The target was a Rieske domain-containing protein from Paenibacillus sambharensis, possibly a single domain of it. Its binding site combined hydrophobic side chains on short strands with proline-rich loops and stretches of exposed backbone.

Target sequence: MQRPPKAGDTMYCPLCEKSYYRFREDIIPGTVLRGSSVEPIGDAELPQPGNKIECPVHHLPFEIRGGE

Starting minibinder, 94 residues: QSIDVDEHIDDNGYSASLVLSVEANGKTFNMSVQQYGDKDDEDKSWPMALVDGDASPEILKDAEKILKKELKKAKSKIAKKNIQAGINVVKSLQ

Structure prediction before any mutation:
């Protein structure tokens, strides 16, 4: 069941079988997410406003997964 | 100026994407909104928004006009919710 991201949750691509970004803070739906609200995992490039928020390899929407 | 509205359904979920760029007088406003939903319960969805660029009243007024036009054209519930989320973001910046 989908829920708004909490700090530690990640943006996951099931085809790559890895996460690209981790949320630094709890996300309040409908508010503007700043670049500082996410951190890249590994060498991932941060999402850019004006571009789709999607896996850079498969161009599919991310799945939001719980962190640990 | 440009706007792209899309939606995606797969085994993992149901989502809508919105990408908007507005230019005036050499200045640009960029916005991306992603609505994450559940294909079995479209009421359980939430938006994520990114913005940058110039947030002047002229540009934001144009952005709002474009979004409202797209809202009238949208047919799916999740796309409508996502476009409305974009409108709410633009209003919050004014």
């Amino acid at each position: 069941m989908q829920r708004p991201p909490k700090a530690g949750d990640t943006m996951y691509c099931p085809l790559c079988e890895k996460s690209y970004y981790r949320f630094r803070e709890d996300i309040i739906p409908g508010t503007v997410l700043r670049g500082s609200s996410v951190e890249p995992i590994g060498d991932a490039e941060l999402p850019q406003p004006g571009n789709k928020i999607e896996c850079p390899v498969h161009h599919l929407p991310f799945e939001i997964r719980g962190g640990e | 100026q440009s706007i792209d509205v899309d939606e995606h359904i797969d085994d993992n979920g149901y989502s809508a994407s919105l990408v908007l760029s507005v230019e005036a007088n050499g200045k640009t406003f960029n916005m991306s909104v992603q609505q994450y939903g559940d294909k079995d319960d479209e009421d359980k969805s939430w938006p994520m928004a990114l913005v940058d660029g110039d947030a002047s009243p002229e540009i934001l007024k144009d952005a709002e006009k474009i979004l409202k036009k797209e809202l009238k054209k949208a047919k799916s519930k999740i796309a409508k919710k996502n476009i409305q989320a974009g409108i709410n973001v633009v209003k919050s910046l004014q």

The binder met this site with four strands. On the fourth, A49 formed a backbone hydrogen bond with target L33, while W46, M48 and L50 covered a hydrophobic surface that included target L33, I53 and I64. The other strands lay mainly against the target loop from P49 to I53, where binder D4 and D6 formed salt bridges with target K52. All structures and outcomes described here were predicted by computation, and none was tested experimentally. Each variant was compared with the baseline, the best design up to that point.

## V19I

Binder V19, on the second strand, rested against target G50, N51 and K52. Isoleucine lengthened it by one carbon. The predicted interaction with the target was essentially unaffected, and valine was retained. I19 touched the same three residues, suggesting that the extra carbon was accommodated but found nothing new to cover.

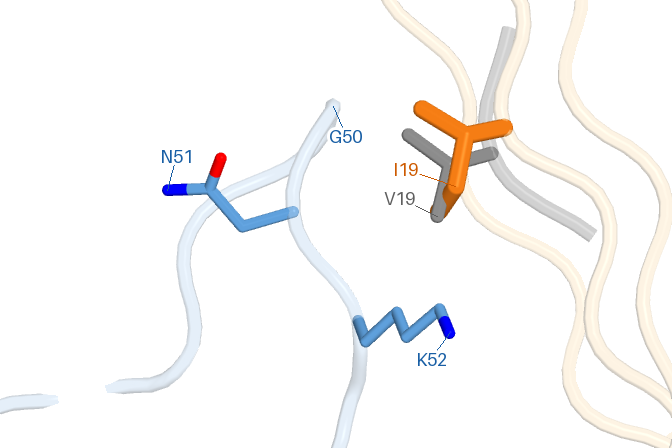
V19I beside target G50, N51 and K52, with the old side chain in gray, the new one in orange and target residues in blue. Dashes in these pictures mark polar contacts in a single prediction; the text follows the consensus of the predictions, so the two can differ.

## M31F

Binder M31, on the third strand, only grazed target G50. When it was changed to phenylalanine, the expected consequence was impaired binding, and the mutation was dropped. F31 merely brushed target P49 and G50, while contacts shifted elsewhere: among other changes, binder S32 left target I53 and binder W46 lost its hydrogen bond to target R3. The rigid ring may have altered the seating of the sheet while contributing little itself.

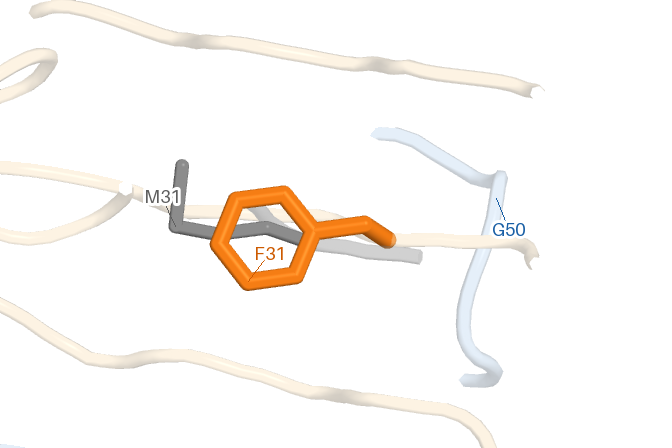
M31F with target G50.

## Q34E

Binder Q34, also on the third strand, lay against target I53. With glutamate in its place, the binder was predicted to hold the target more loosely, so glutamine stayed. The complex could not be modelled with confidence. Because the two side chains are nearly identical in shape, a likely cause was the cost of placing a charge against a hydrophobic residue.

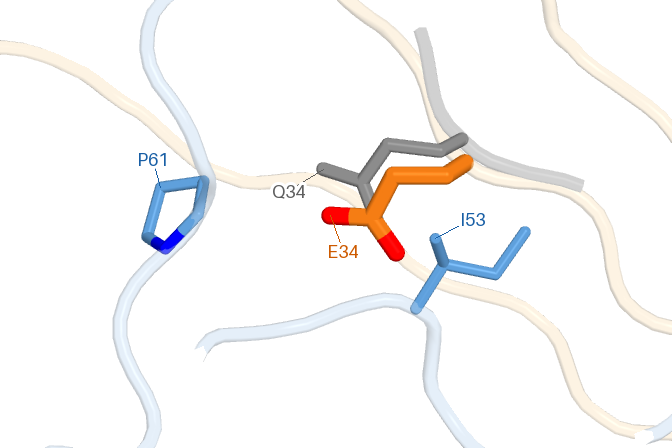
Q34E with target I53 and P61.

## V19L

Leucine replaced binder V19, the contact for target G50, N51 and K52. The computed outcome for engagement of the target was a loss, and the baseline stood. No reliable binding arrangement emerged. Since the equally large isoleucine had been tolerated, shape probably mattered: valine and isoleucine branch at the beta carbon, which suits a strand, whereas leucine branches farther out.

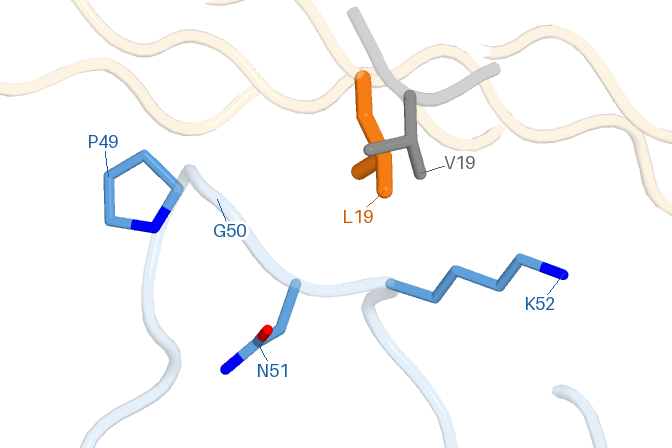
V19L with target P49, G50, N51 and K52.

## P47A

Binder P47, on the fourth strand, leaned on target P29 and G30 and was mutated to alanine. The modelled interaction benefited, and this variant became the baseline. A47 made backbone hydrogen bonds with target T31 and L33. Elsewhere, binder Y36 gained a hydrogen bond to the backbone of target F62, and binder D38 reached target M1. Proline lacks an amide hydrogen, so its removal probably allowed the strand to pair more fully with the target.

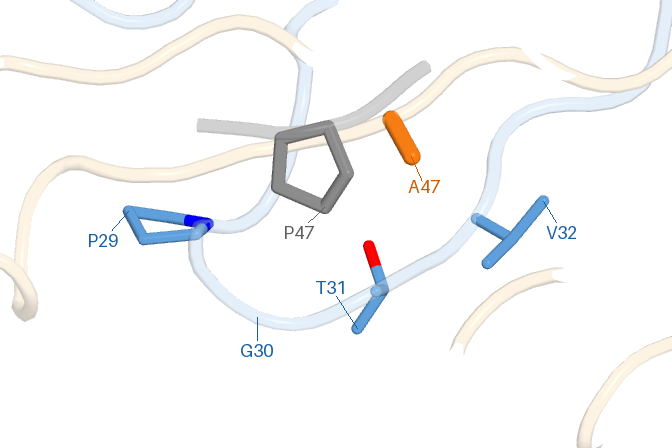
Binder P47A with target P29, G30, T31 and V32.

## Q34F

Binder Q34, still against target I53, was exchanged for phenylalanine. A predicted impairment of binding followed, and the mutation was not kept. F34 also touched I53, but neighbouring binder Y36 lost its hydrogen bond to target F62. The ring may have been too bulky to sit there without disturbing the tyrosine.

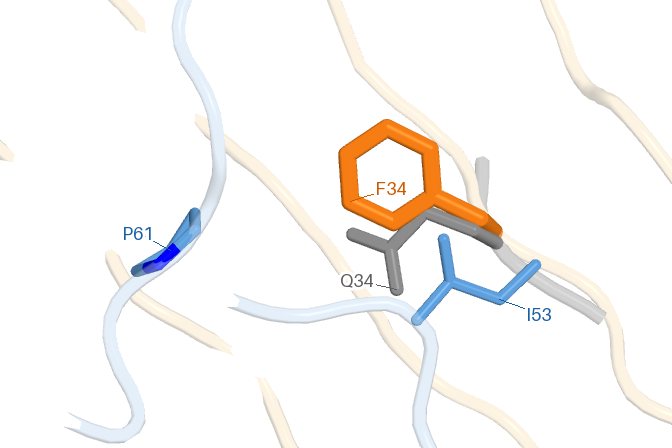
Q34F with target I53 and P61.

## Y36N

Binder Y36, on the third strand, was hydrogen-bonded to the backbone of target F62. With asparagine there, the binder was expected to bind more loosely, and tyrosine was retained. N36 made only glancing contact with target Q2, and binder W46 lost contact with target P4. Asparagine can form hydrogen bonds, but it was apparently too short to make this one.

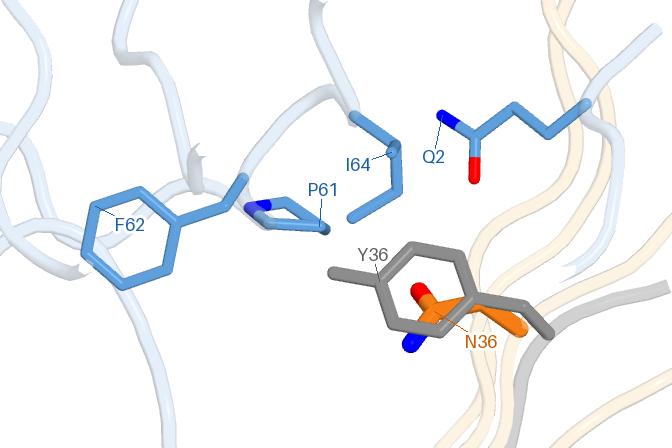
Y36N with target Q2, P61, F62 and I64.

## D6T

Threonine replaced binder D6, one of two first-strand aspartates paired with target K52. The outcome was an improvement in predicted engagement, and D6T joined the baseline. T6 formed a hydrogen bond with K52 in place of the salt bridge. Threonine favors strands more than aspartate does, and with binder D4 nearby, a second negative charge may have been unnecessary.

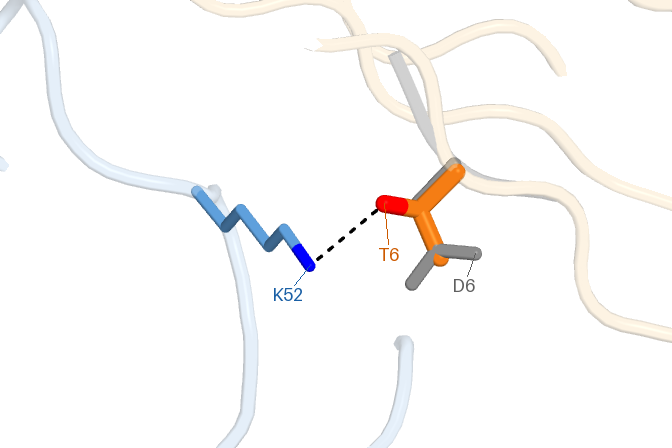
D6T with target K52.

## D38Y

Binder D38, in the loop after the third strand, touched target M1 and was mutated to tyrosine. The computed interaction benefited, and the mutation was carried forward. Y38 lay along target Q2 and R3 and hydrogen-bonded to the R3 backbone. Binder K44 gained contacts with target Q2 and P4, and binder S45 formed a backbone hydrogen bond with target G30. A broad ring with a polar tip seemed to help settle the target's N-terminal segment against this loop.

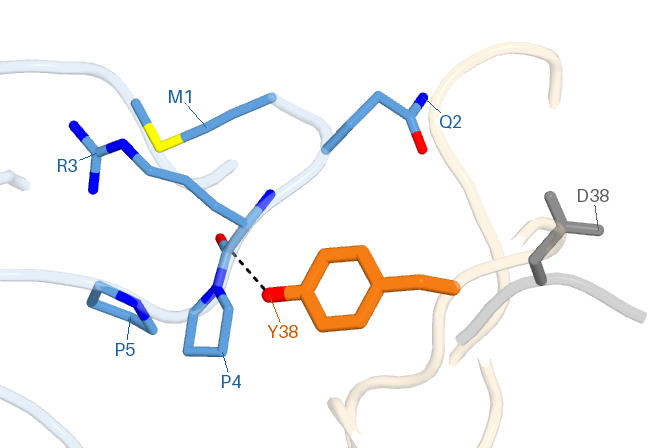
D38Y with target M1 through P5.

## S45L

Binder S45, just before the fourth strand, contacted target G30 backbone to backbone. Changing it to leucine led to severely impaired binding in the prediction, and serine stayed. L45 preserved the hydrogen bond, although binder W46 lost contact with target L33. These contacts did not explain so large an effect; the loop may have needed a small or polar residue to hold its shape.

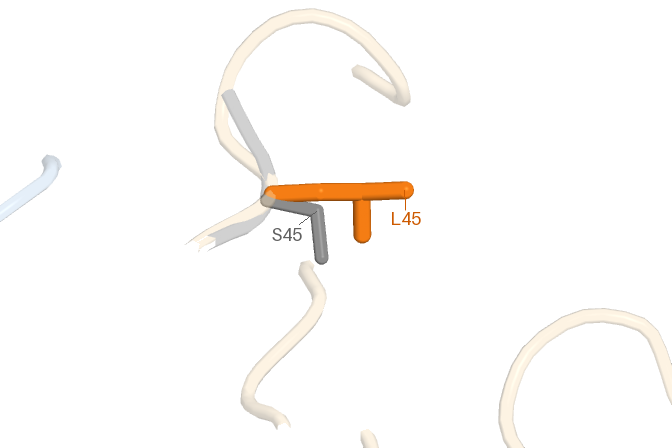
S45L, with no target residue close enough to be drawn.

## A47L

Binder A47 paired with the backbone of target T31 and L33 and touched target V32. Given leucine at this position, the binder was modelled as binding far more loosely, so alanine was kept. L47 retained the V32 contact and the L33 bond but lost the bond to T31, and contacts shifted across the sheet. The larger side chain probably obstructed the close approach that backbone pairing requires.

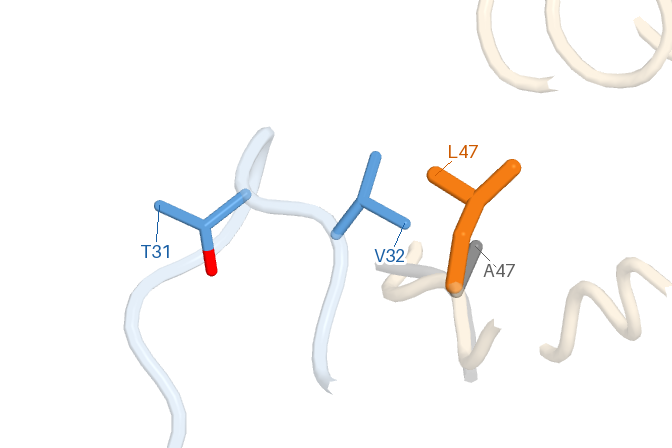
A47L with target T31 and V32.

## Y36N revisited

In the baseline that now included T6 and Y38, binder Y36 lay against target F62 and I64 as well as bonding to the F62 backbone. Asparagine was substituted again. The predicted outcome was a large loss of engagement, and the variant was discarded. N36 had no persistent target contact, binder W46 left target L33, and binder A47 lost its bond to target T31. The penalty may have grown because the tyrosine now did more at the interface.

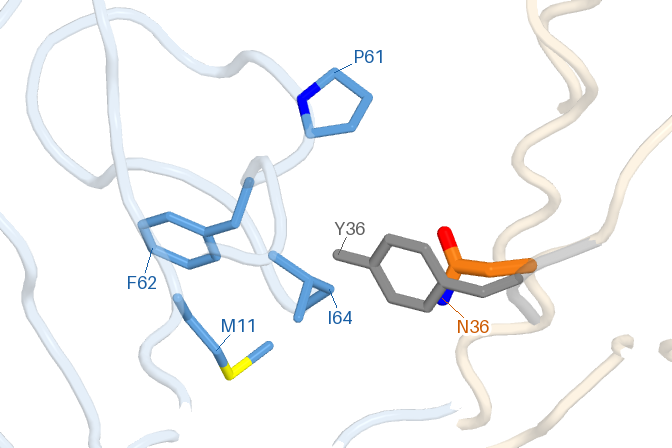
Y36N with target M11, P61, F62 and I64.

## Y36E

The same binder tyrosine, with its contacts to target F62 and I64, was mutated to glutamate. The modelled interaction suffered greatly, and Y36 remained. E36 found no stable partner, and binder H8, V19 and S32 lost contacts with target P61, N51 and I53, respectively. A carboxylate offers neither a ring nor a hydrogen-bond donor, which probably made it a poor match for this hydrophobic patch.

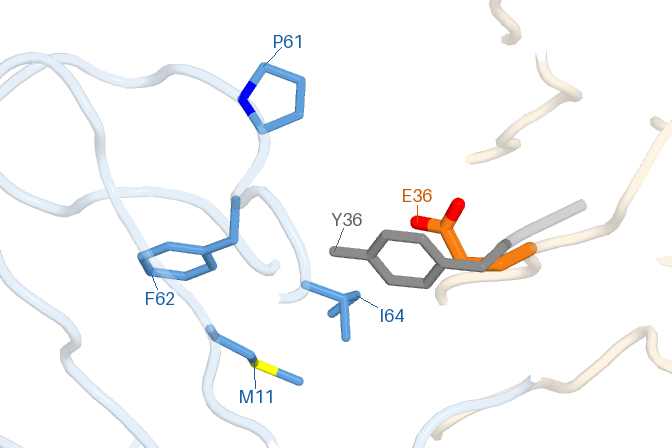
Y36E with target M11, P61, F62 and I64.

## K44N

Binder loop residue K44 hydrogen-bonded to the backbone of target Q2 and rested on target P4. Its replacement by asparagine was followed by impaired computed binding, and lysine was retained. N44 still touched P4 but no longer bonded to Q2, suggesting that lysine's reach let it serve both contacts.

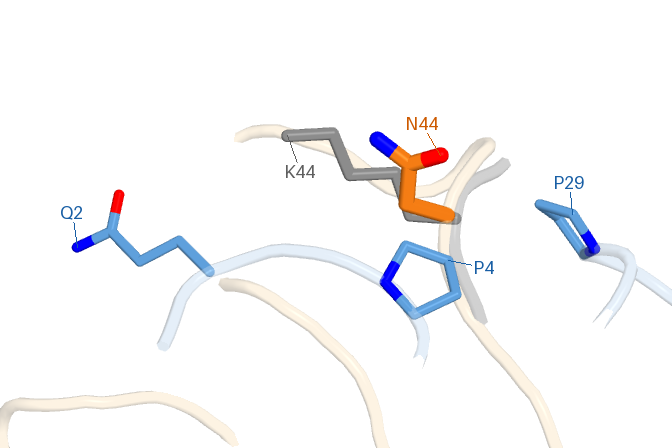
K44N with target Q2, P4 and P29.

## Q34I

Isoleucine replaced binder Q34 opposite target I53. This variant was predicted to bind about as well as the baseline, which therefore stayed unchanged. I34 kept the I53 contact. Taken with the glutamate and phenylalanine variants, this suggested that the position accepted uncharged side chains of moderate size, with no clear reward for added hydrophobicity.

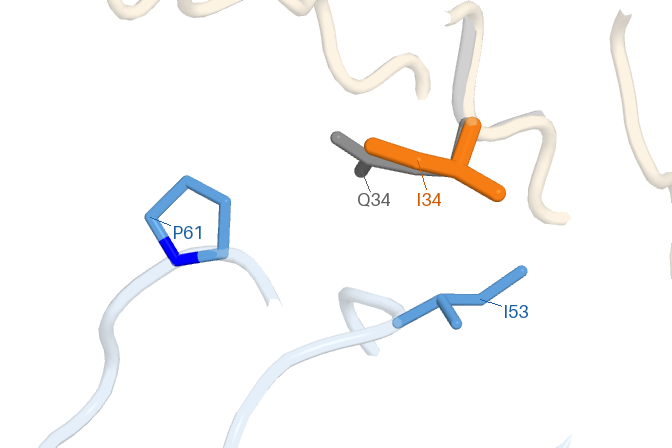
Q34I with target I53 and P61.

## Y38L

Binder Y38, which covered target Q2 and R3 and bonded to the R3 backbone, was mutated to leucine. The expected result for engagement was a heavy loss, and tyrosine stayed. L38 touched only Q2. Hydrophobic bulk alone apparently could not replace the flat ring and its hydroxyl.

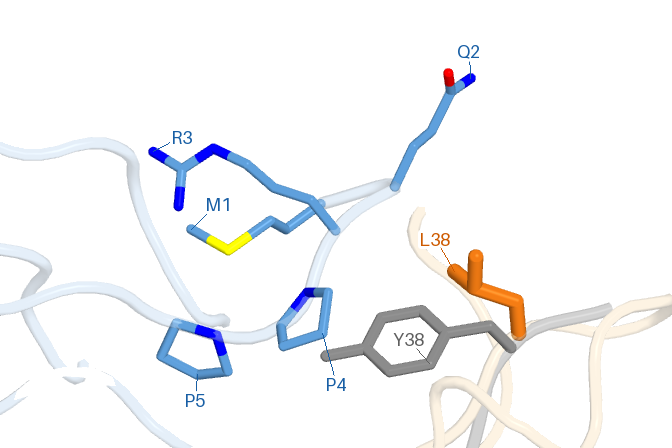
Y38L with target M1 through P5.

## Y38S

Serine was then substituted for binder Y38, the partner of target Q2 and R3. The predicted interaction suffered, and the baseline was retained. S38 made no lasting target contact, and binder K44 and S45 lost the contacts that had arrived with tyrosine. A hydroxyl probably needed the ring's reach to be useful here. Binder W46 gained contacts with target R3 and P29, perhaps explaining why serine cost less than leucine.

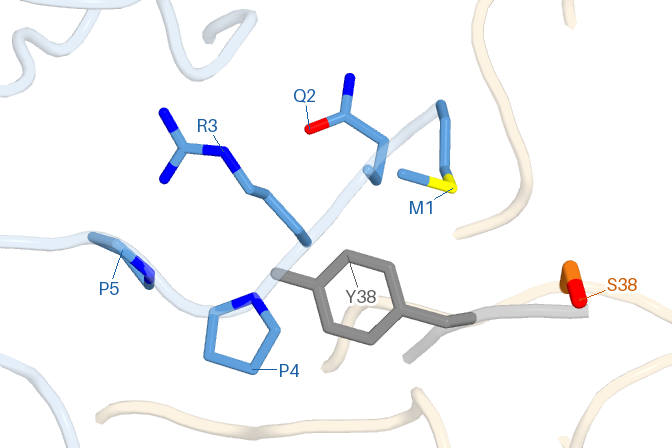
Y38S with target M1 through P5.

## V19T

Binder V19, against target G50, N51 and K52, was changed to threonine, exchanging a methyl group for a hydroxyl. Enhanced binding followed in the prediction, and the variant became the baseline. T19 touched the same residues, and binder S17 gained contact with target K52, although several contacts disappeared, including the salt bridge from binder D4. The contacts gave no clear explanation. Threonine may have preserved the useful beta branch while better matching a polar loop.

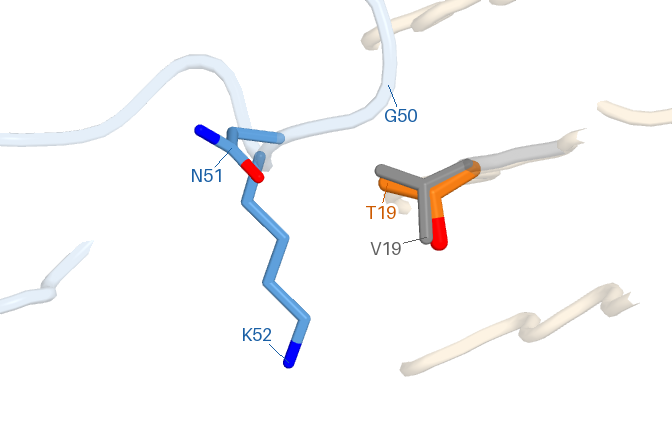
V19T with target G50, N51 and K52.

## S32H

Binder S32, on the third strand, hydrogen-bonded to the backbone of target G50 and N51 and touched target I53. With histidine there, the binder was computed to bind far more loosely, and serine was kept. No dependable model of the complex was obtained. The target loop probably approached too closely to leave room for an imidazole ring.

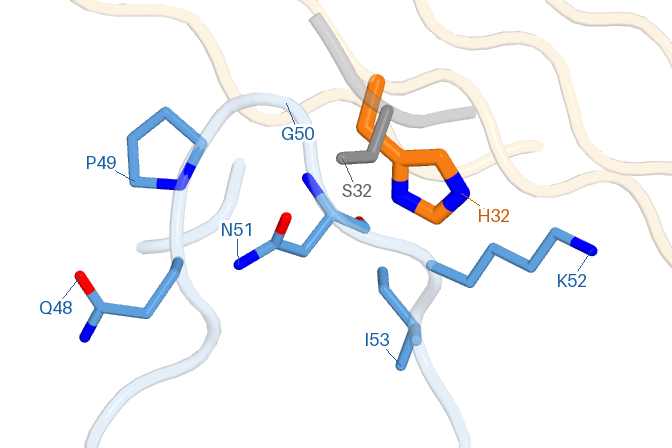
S32H with target Q48 through I53.

## The resulting design

The best design carried D6T, V19T, D38Y and P47A. It was predicted to bind far better than the starting design, and its interface was modelled with confidence.

Final sequence: QSIDVTEHIDDNGYSASLTLSVEANGKTFNMSVQQYGYKDDEDKSWAMALVDGDASPEILKDAEKILKKELKKAKSKIAKKNIQAGINVVKSLQ

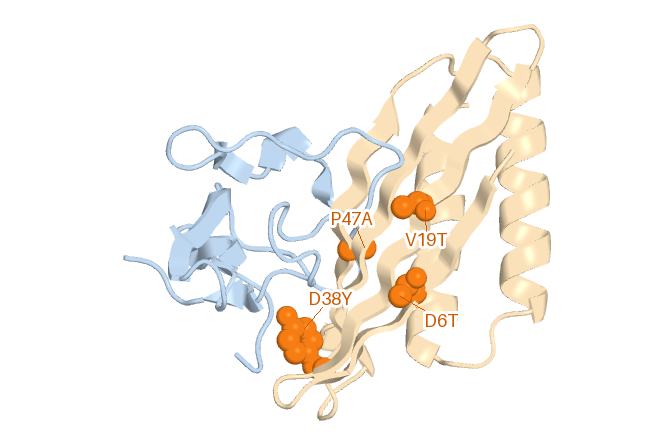
The final complex, with the target in pale blue, the binder in pale orange and the side chains that differ from the start as orange spheres.

The predictions favored a binder that satisfied the target's exposed backbone. Where the chains came close, small residues were preferred: alanine at binder position 47, pairing with target T31 and L33, and serine at 32, bonding to target G50 and N51. Across wider gaps, tyrosines at binder positions 36 and 38 reached the backbone of target F62 and R3, and lysine at 44 reached that of target Q2. Threonines at binder positions 6 and 19 suited the region around target K52, while binder position 34 accepted glutamine or isoleucine. Binder W46, M48 and L50 supplied much of the hydrophobic contact, although they were never varied.

The predictions disfavored proline or leucine at binder position 47, leucine at 19 or 45, the rings tried at 31, 32 and 34, negative charge at 34 or 36, and shorter replacements for Y36, Y38 and K44.